User: Which surface of this Rid family hydrolase does the minibinder cover?

Target: MTSQLKAIVPAGMEGAGPAYGFAPGRVAGGFLFVAGQIGMDRNGNLGQTVQEQASMALNNLELVLKEAGCTLADVVVLNTFHVGDCTTVNEWFLPLKKDIFPAPYPAWTSMGITSLAIPGVLIEISAIAEMPNMRAG

Starting binder: MLEQIERFIDELNKLNLRFVFSLLRYLAAKRGVGDPEDPSRRALVREAFKEALEAFGFRGVSDEDAEKGLELFLKKWQRAR

This is the structural model for those sequences.
């Protein structure tokens, strides 16, 4: 049965598949794969600063996690992509990330990049979470 | 201005409350303050809080509004942790 290969689509993200050809989350092999989240609200408005966009992106990540029955503590891989020089962004982002993702911490990759897919996007966050066995019903 | 700040704080969910507190702590540390809840350093924490609010789109926040907002914010943080 291939039903374990399912899309996770929080309320408000229904357009991801039809409009853009991606699922907000996909469950496979005991893991939830969370597509890159950005600092955009449900009306398509971007946060005005990198901090606001980071806050919104993390909220969107949490929405996908919750829809799958996961929490931030279930995140085992975290990827963050920062437009520009990520060493200055990580001065504030690193301690904040440590506060938000509890020990034993996700495997984290951070890199600076030239641009992201939508004009004005400054940060994108993707993740892999381990599915809790108790909710696999 | 104060009403918008109060609404922003009131609407923070658990994740965003932690986000804003962590940002406040970082900005306070840049000003030499290790604990944003230290009342003896309140004026410096207030300046850090103004900068945190600017990251969320607030501009020209008065000292009075920032102080009232900071008080409300820290009370919410204390209740949530």
């Amino acid at each position: 049965m291939t039903s374990q290969l399912k899309a996770i689509v929080p309320a408000g993200m229904e357009g991801a598949g039809p409009a853009y050809g991606f699922a907000p989350g996909r469950v496979a092999g005991g893991f939830l794969f969370v597509a890159g989240q950005i600092g955009m609200d449900r009306n398509g408005n971007l946060g005005q600063t990198v901090q606001e966009q980071a806050s919104m992106a993390l909220n969107n990540l949490e929405l996908v996690l919750k829809e799958a029955g996961c929490t931030l503590a279930d995140v085992v891989v975290l990827n963050t992509f920062h437009v520009g020089d990520c060493t200055t962004v990580n001065e504030w982002f690193l301690p904040l990330k440590k506060d938000i993702f509890p020990a034993p911490y996700p495997a984290w990759t951070s890199m600076g990049i030239t641009s992201l897919a939508i004009p004005g996007v400054l940060i994108e966050i993707s993740a892999i979470a381990e599915m809790p066995n108790m909710r696999a019903g | 201005m104060l009403e918008q700040i109060e609404r922003f704080i009131d609407e923070l969910n658990k994740l965003n409350l932690r986000f804003v507190f962590s940002l406040l702590r970082y900005l306070a540390a840049k000003r030499g303050v290790g604990d944003p809840e230290d009342p003896s350093r309140r004026a410096l924490v207030r300046e850090a809080f103004k900068e945190a609010l600017e990251a969320f789109g607030f501009r020209g926040v008065s000292d009075e509004d920032a102080e009232k907002g900071l008080e409300l914010f820290l009370k919410k943080w204390q209740r949530a942790r």

Model: It covers a mostly helical patch, where the target's Leu58, Leu96 and Ile100 lie among polar residues such as Gln51, Asn59 and Asp99. The binder's second helix makes most of the contacts. All structures and outcomes here come from computation, not measurement.

User: What happens with L15F and A55I together in the binder?

Model: The calculation strongly disfavors the pair. Originally, binder Leu15 rests against target Leu58, Asn59, Glu62 and Ile100, and binder Ala55 against target Gln51. The new design has no reliable placement. Both swaps add bulk, so crowding is plausible, but neither can be singled out.

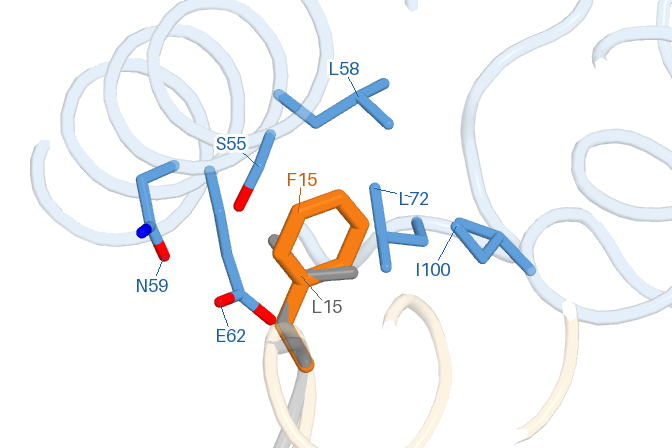
L15F is overlaid on the earlier pose near target Leu58, Asn59 and Ile100, with the old side chain gray, the new orange and target residues blue. Dashes in these pictures mark polar contacts in a single prediction; the text follows the consensus of the predictions, so the two can differ.

User: And N16D, in the second helix?

Model: It ranks worse. Binder Asn16 hydrogen-bonds to target Ser55 and Asn59, while aspartate keeps only Asn59. Binder Arg18 gains a bond to the backbone of target Asp99, but a negative charge may suit this spot poorly.

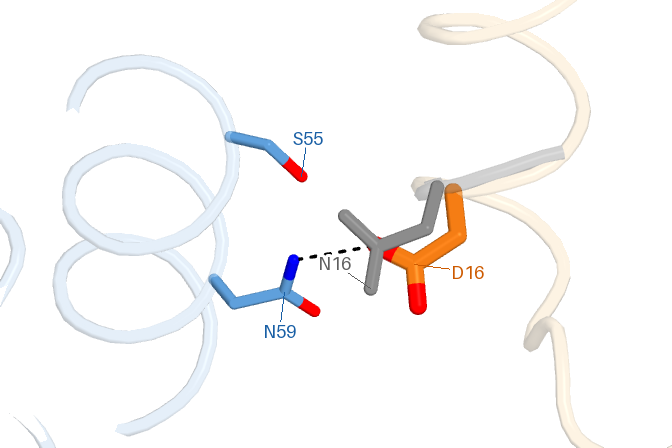
N16D is shown with target Ser55 and Asn59.

User: How about R25M with A55E?

Model: The modelled interaction gets much weaker, and no dependable pose emerges. Methionine cannot make binder Arg25's salt bridge to target Asp99, and glutamate brings bulk and charge to where alanine meets target Thr49 and Gln51. Either could be responsible.

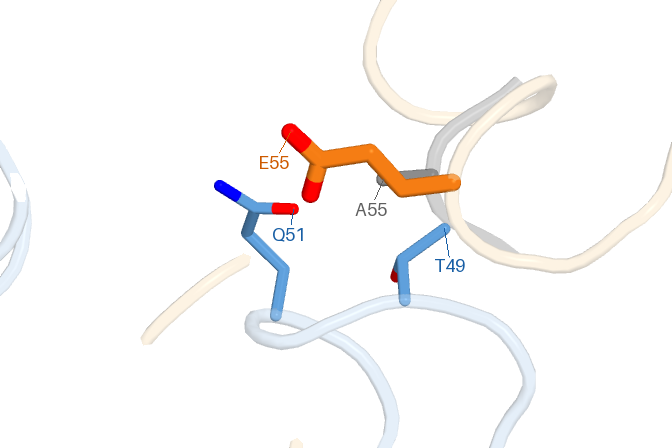
A55E is overlaid on the earlier pose beside target Thr49 and Gln51.

User: What does Y26N do?

Model: The ranking hardly moves, so the starting design remains the current lead. Binder Tyr26 lies against target Glu91 and Trp92, whereas asparagine hydrogen-bonds to Glu91's backbone. That bond may offset the lost packing, which includes binder Phe19 on target Ile100 and binder Leu23 on target Gln51.

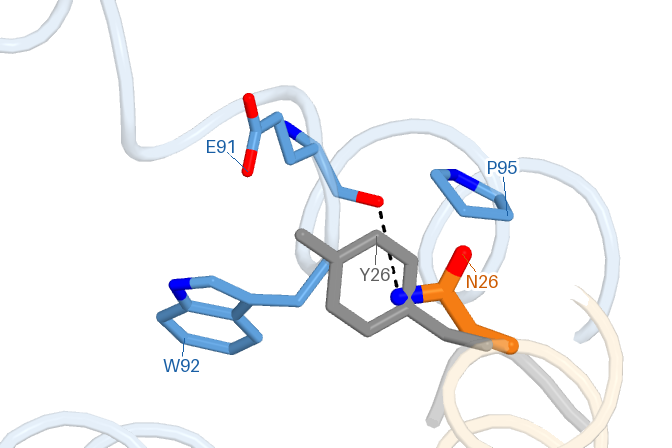
Y26N is shown with target Glu91, Trp92 and Pro95.

User: What about G57T, in the loop after the third helix?

Model: It is favored by the calculation and becomes the current lead. Binder Gly57 has no lasting target contact, while threonine packs against target Gln48, perhaps extending the interface at its edge.

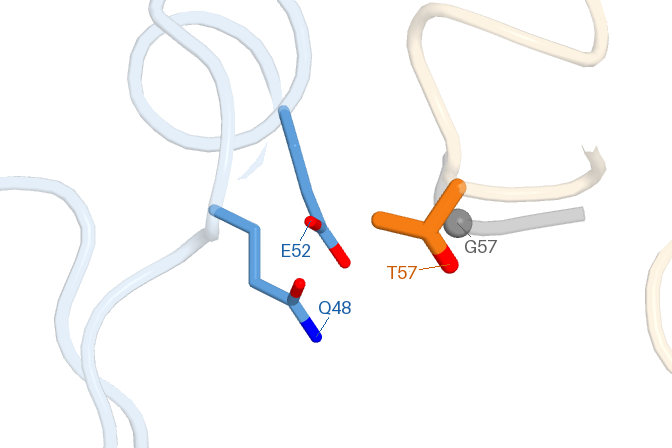
G57T is shown with target Gln48 and Glu52.

User: Suppose K14P and N16T are added to that.

Model: The modelled interaction gets stronger, and the current lead now carries both alongside G57T. Binder Asn16 bonds to target Ser55 in the previous lead; threonine bonds to Asn59 instead, and binder Leu15 also reaches target Leu72. Binder position 14 has no stable contact either way, though proline might steady the start of the second helix. The credit cannot be divided.

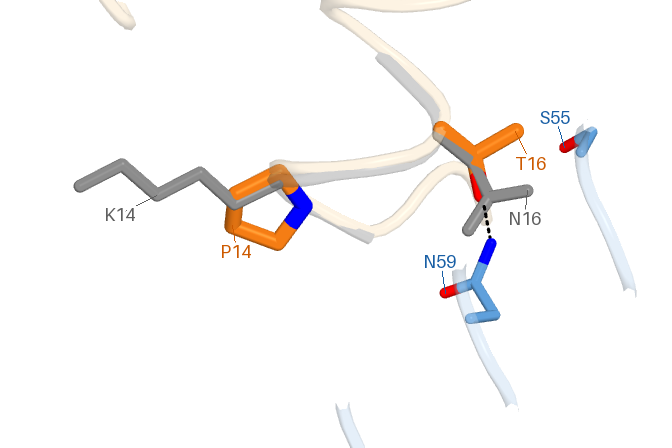
N16T and K14P are shown with target Ser55 and Asn59.

User: How does A55T fare?

Model: It is expected to hurt. Like alanine, threonine makes a backbone hydrogen bond to target Thr49 and touches Gln51, so the contacts do not explain the drop. Its branched side chain may be less comfortable in the binder's third helix.

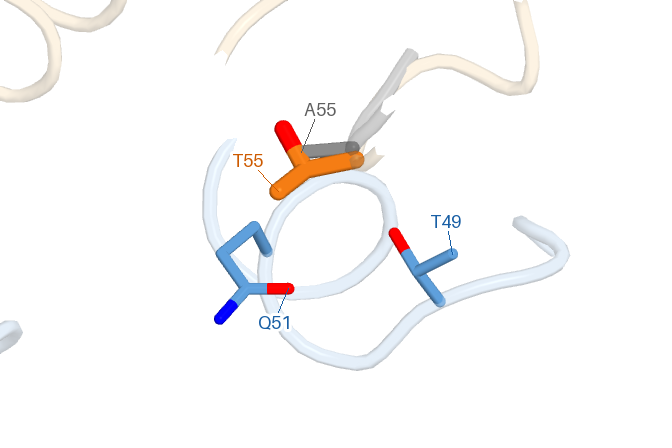
A55T is shown with target Thr49 and Gln51.

User: And T57G combined with R59E?

Model: This design ranks level with the current lead and is not kept. Glycine only grazes target Gln48, where threonine packs, and binder position 59 has no persistent contact as arginine or glutamate. Either R59E compensates or Thr57 matters less in this background.

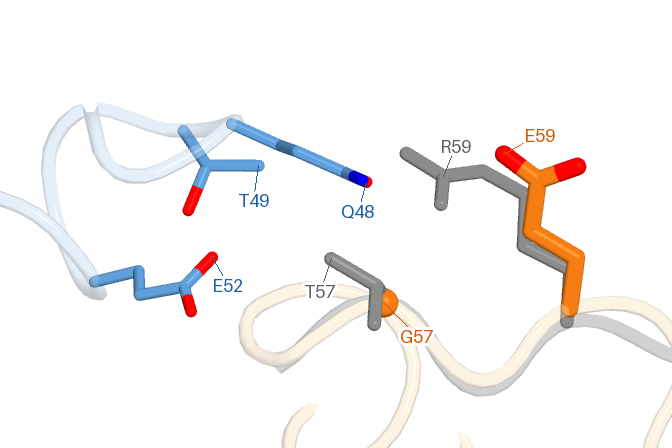
T57G and R59E are shown with target Gln48, Thr49 and Glu52.

User: What comes of T16E with R18M?

Model: They rank far worse, with no trustworthy pose. In the current lead, binder Thr16 bonds to target Asn59 and binder Arg18 leans on target Ile100. Together the swaps make the binder more negative near target Glu62 and Asp99, which could be repulsive, though their separate effects are unknown.

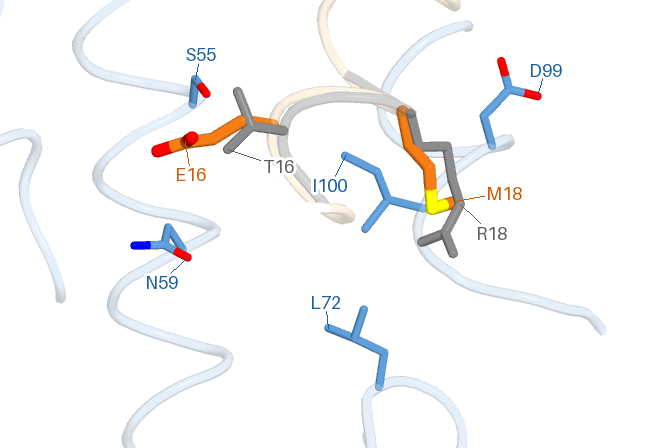
T16E and R18M are shown with target Ser55, Asn59, Asp99 and Ile100.

User: What does Y26N do on the current lead?

Model: Here the calculation disfavors it. Asparagine again trades packing on target Glu91 and Trp92 for a bond to Glu91's backbone, and binder Lys30 gains a salt bridge to Glu91. However, binder Arg18 and Phe19 both lose target Ile100. A swap's effect evidently can depend on its background.

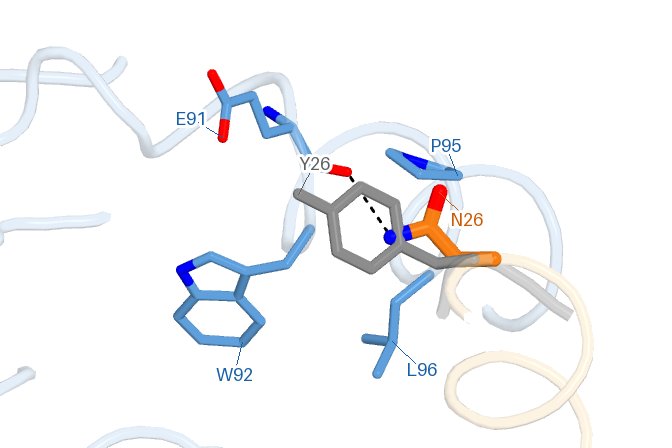
Y26N is shown with target Glu91, Trp92, Pro95 and Leu96.

User: How about R18Q?

Model: It is expected to make little difference, and Arg18 stays. Glutamine rests on target Asp99 rather than Ile100, suggesting that this binder position does not strictly need a positive charge.

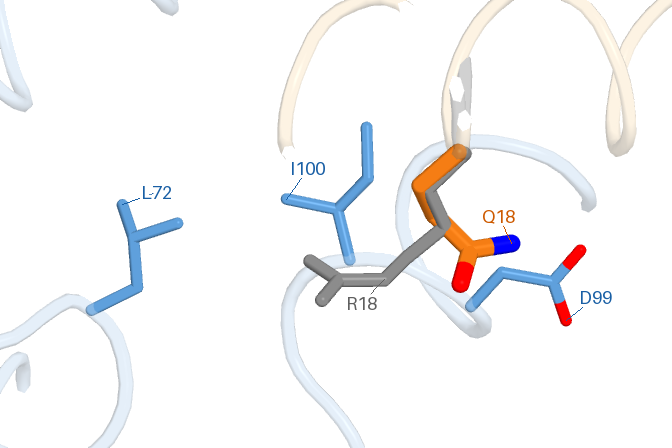
R18Q is shown with target Leu72, Asp99 and Ile100.

User: And Y26W?

Model: The modelled interaction is essentially unchanged, so Tyr26 stays. Tryptophan covers the same target residues, Glu91 and Trp92, and its larger ring appears to add nothing.

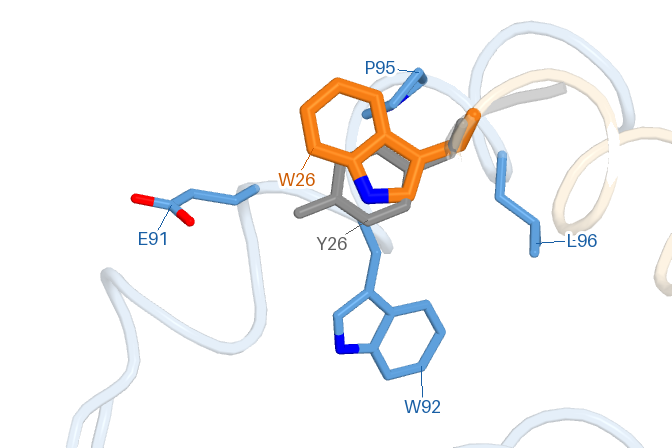
Y26W is shown with target Glu91, Trp92, Pro95 and Leu96.

User: What happens with S22T and E54I?

Model: The pair ranks worse. Threonine keeps binder Ser22's contact with target Leu96 and hydrogen bond to Asp99, but no longer packs on Asp99. Binder Arg18 gains a salt bridge there, while binder Phe19 loses target Ile100. Binder position 54 only brushes target Thr49 either way. S22T sits closer to these changes, but is not isolated.

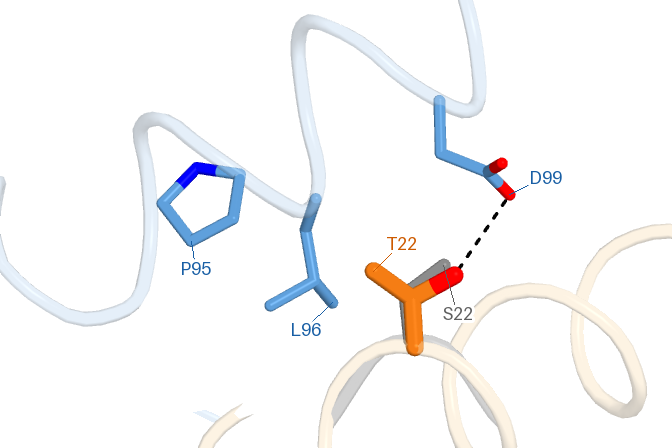
S22T is shown with target Pro95, Leu96 and Asp99.

User: What about N13T, just before the second helix?

Model: The modelled interaction gets weaker. Binder Asn13 hydrogen-bonds to target Asn59, which the shorter threonine hardly reaches. Binder Thr16 loses its bond to Asn59 too, and binder Leu15 leaves target Leu72, so Asn13 probably helps position its neighbours.

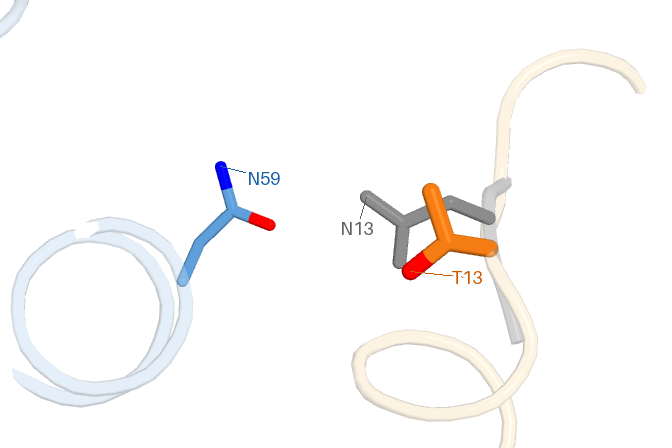
N13T is shown with target Asn59.

User: How does S22R do?

Model: It is expected to hurt badly. Arginine still touches target Leu96 and replaces serine's hydrogen bond to Asp99 with a salt bridge. But binder Arg25 loses its own bridge to Asp99, and binder Arg18 and Phe19 lose target Ile100. The long side chain seems to displace existing contacts.

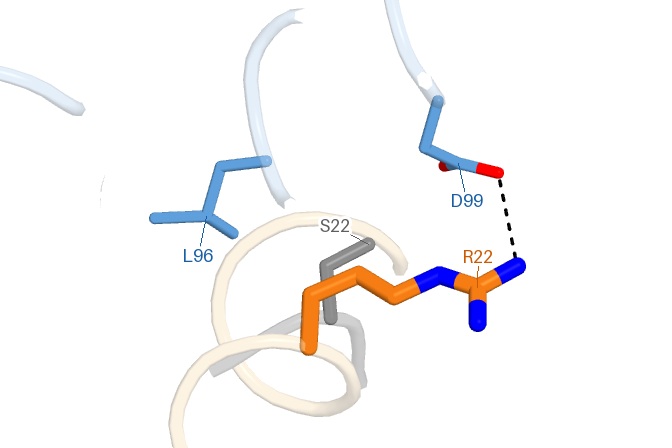
S22R is shown with target Leu96 and Asp99.

User: And F19N?

Model: The calculation heavily disfavors it. Binder Phe19 sits centrally, against target Gln51, Ala54, Ser55, Leu58, Leu96 and Ile100. With asparagine there is no convincing pose, probably because a small polar group cannot fill this largely hydrophobic site.

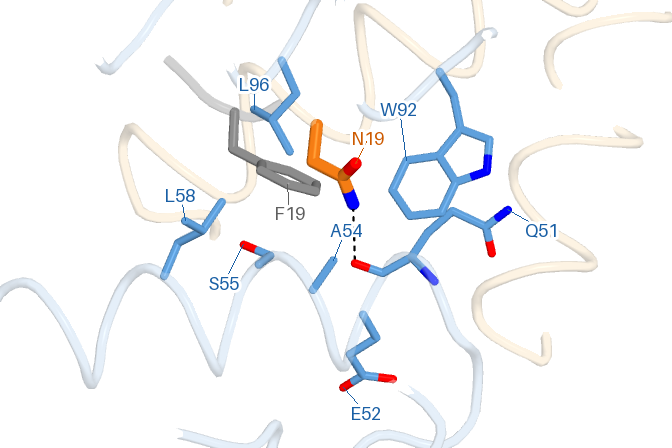
F19N is shown with target Gln51, Ala54, Ser55, Leu58 and Leu96.

User: What does L15F do alone?

Model: It ranks much worse. Phenylalanine keeps target Leu58, Asn59 and Ile100, but exchanges Glu62 and Leu72 for Ser55. Binder Asn13 and Thr16 lose their bonds to Asn59, and binder Arg18 loses Ile100, although binder Tyr26 gains contacts with target Pro95 and Glu91's backbone. The ring appears too bulky to sit as leucine does.

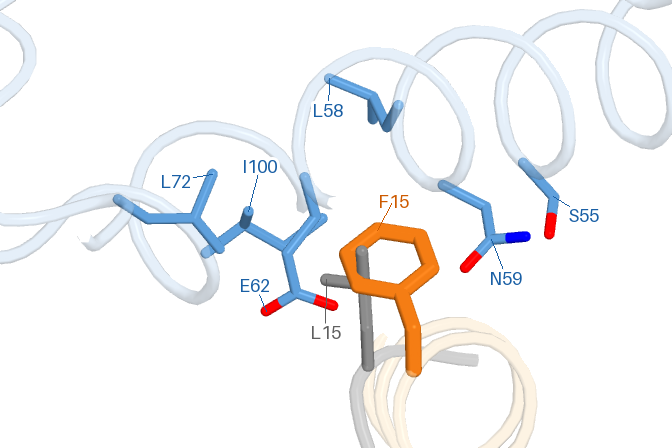
L15F is shown with target Ser55, Leu58, Asn59, Glu62, Leu72 and Ile100.

User: How about L23V?

Model: The modelled interaction weakens sharply. Binder Leu23 spans target Gln51 and Leu96, while valine only skims Leu96, and binder Phe19 loses target Ile100. Being hydrophobic seems insufficient without leucine's reach.

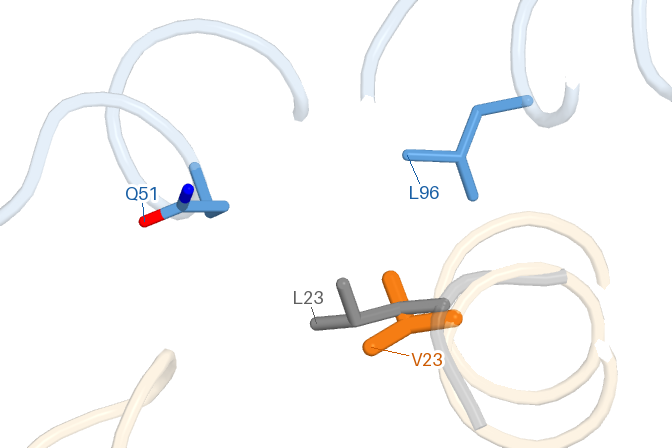
L23V is shown with target Gln51 and Leu96.

User: And L15T with F19M?

Model: This design is strongly disfavored by the calculation and has no reliable pose. Binder Leu15 and Phe19 both pack on target Leu58 and Ile100. Threonine is smaller and more polar than leucine, and methionine lacks a flat ring, so either could undermine that packing.

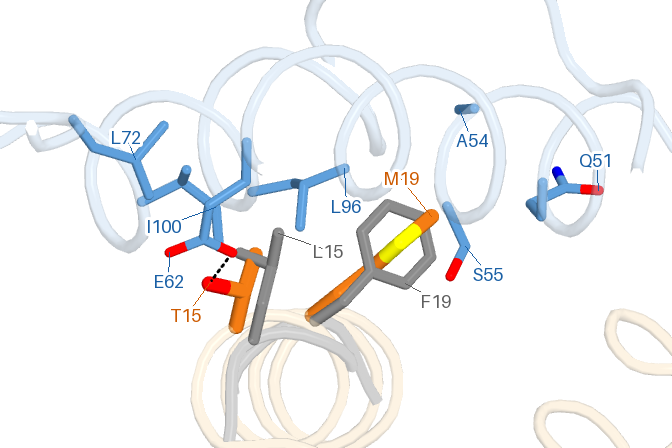
L15T and F19M are shown with target Gln51, Ala54, Leu72, Leu96 and Ile100.

User: Which design is best overall?

Model: The one carrying K14P, N16T and G57T. It ranks far better than the start, and its interface is predicted with confidence.

Final binder: MLEQIERFIDELNPLTLRFVFSLLRYLAAKRGVGDPEDPSRRALVREAFKEALEAFTFRGVSDEDAEKGLELFLKKWQRAR

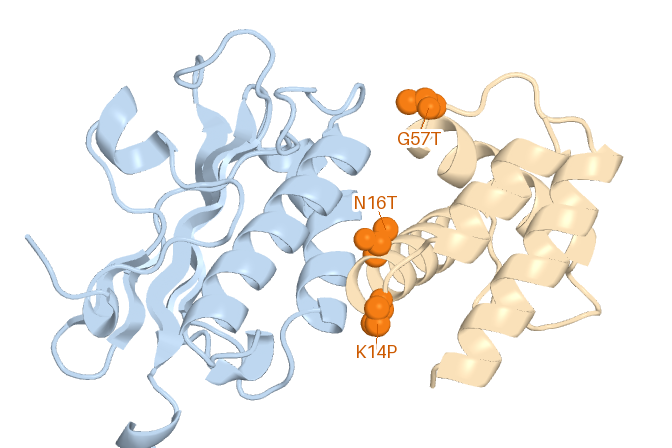
The final complex is shown with the target pale blue, the binder pale orange and the side chains changed from the start as orange spheres.

User: What does this target want from a binder?

Model: The predictions favor a closely fitted hydrophobic strip along the binder's second helix: leucine at 15, phenylalanine at 19 and leucine at 23, together covering target Leu58, Leu72, Leu96 and Ile100. Around it, they favor neutral hydrogen-bonding residues, Asn13 and Thr16, facing target Asn59, and a small Ser22 with a positive Arg25 facing target Asp99.

At the edges, they favor an aromatic binder residue at 26 against target Trp92 and alanine at 55 against target Gln51. Binder Thr57 and Pro14 belong to the best design, though Thr57's benefit may depend on background and Pro14 is never assessed alone. Binder position 18 tolerates glutamine.

The calculations argue against an aromatic ring at binder position 15, a small polar residue at 19, shorter side chains at 13 or 23, a long one at 22, larger ones at 55 and probably negative charge at 16. Even a new salt bridge is not predicted to help when it costs the contacts around it.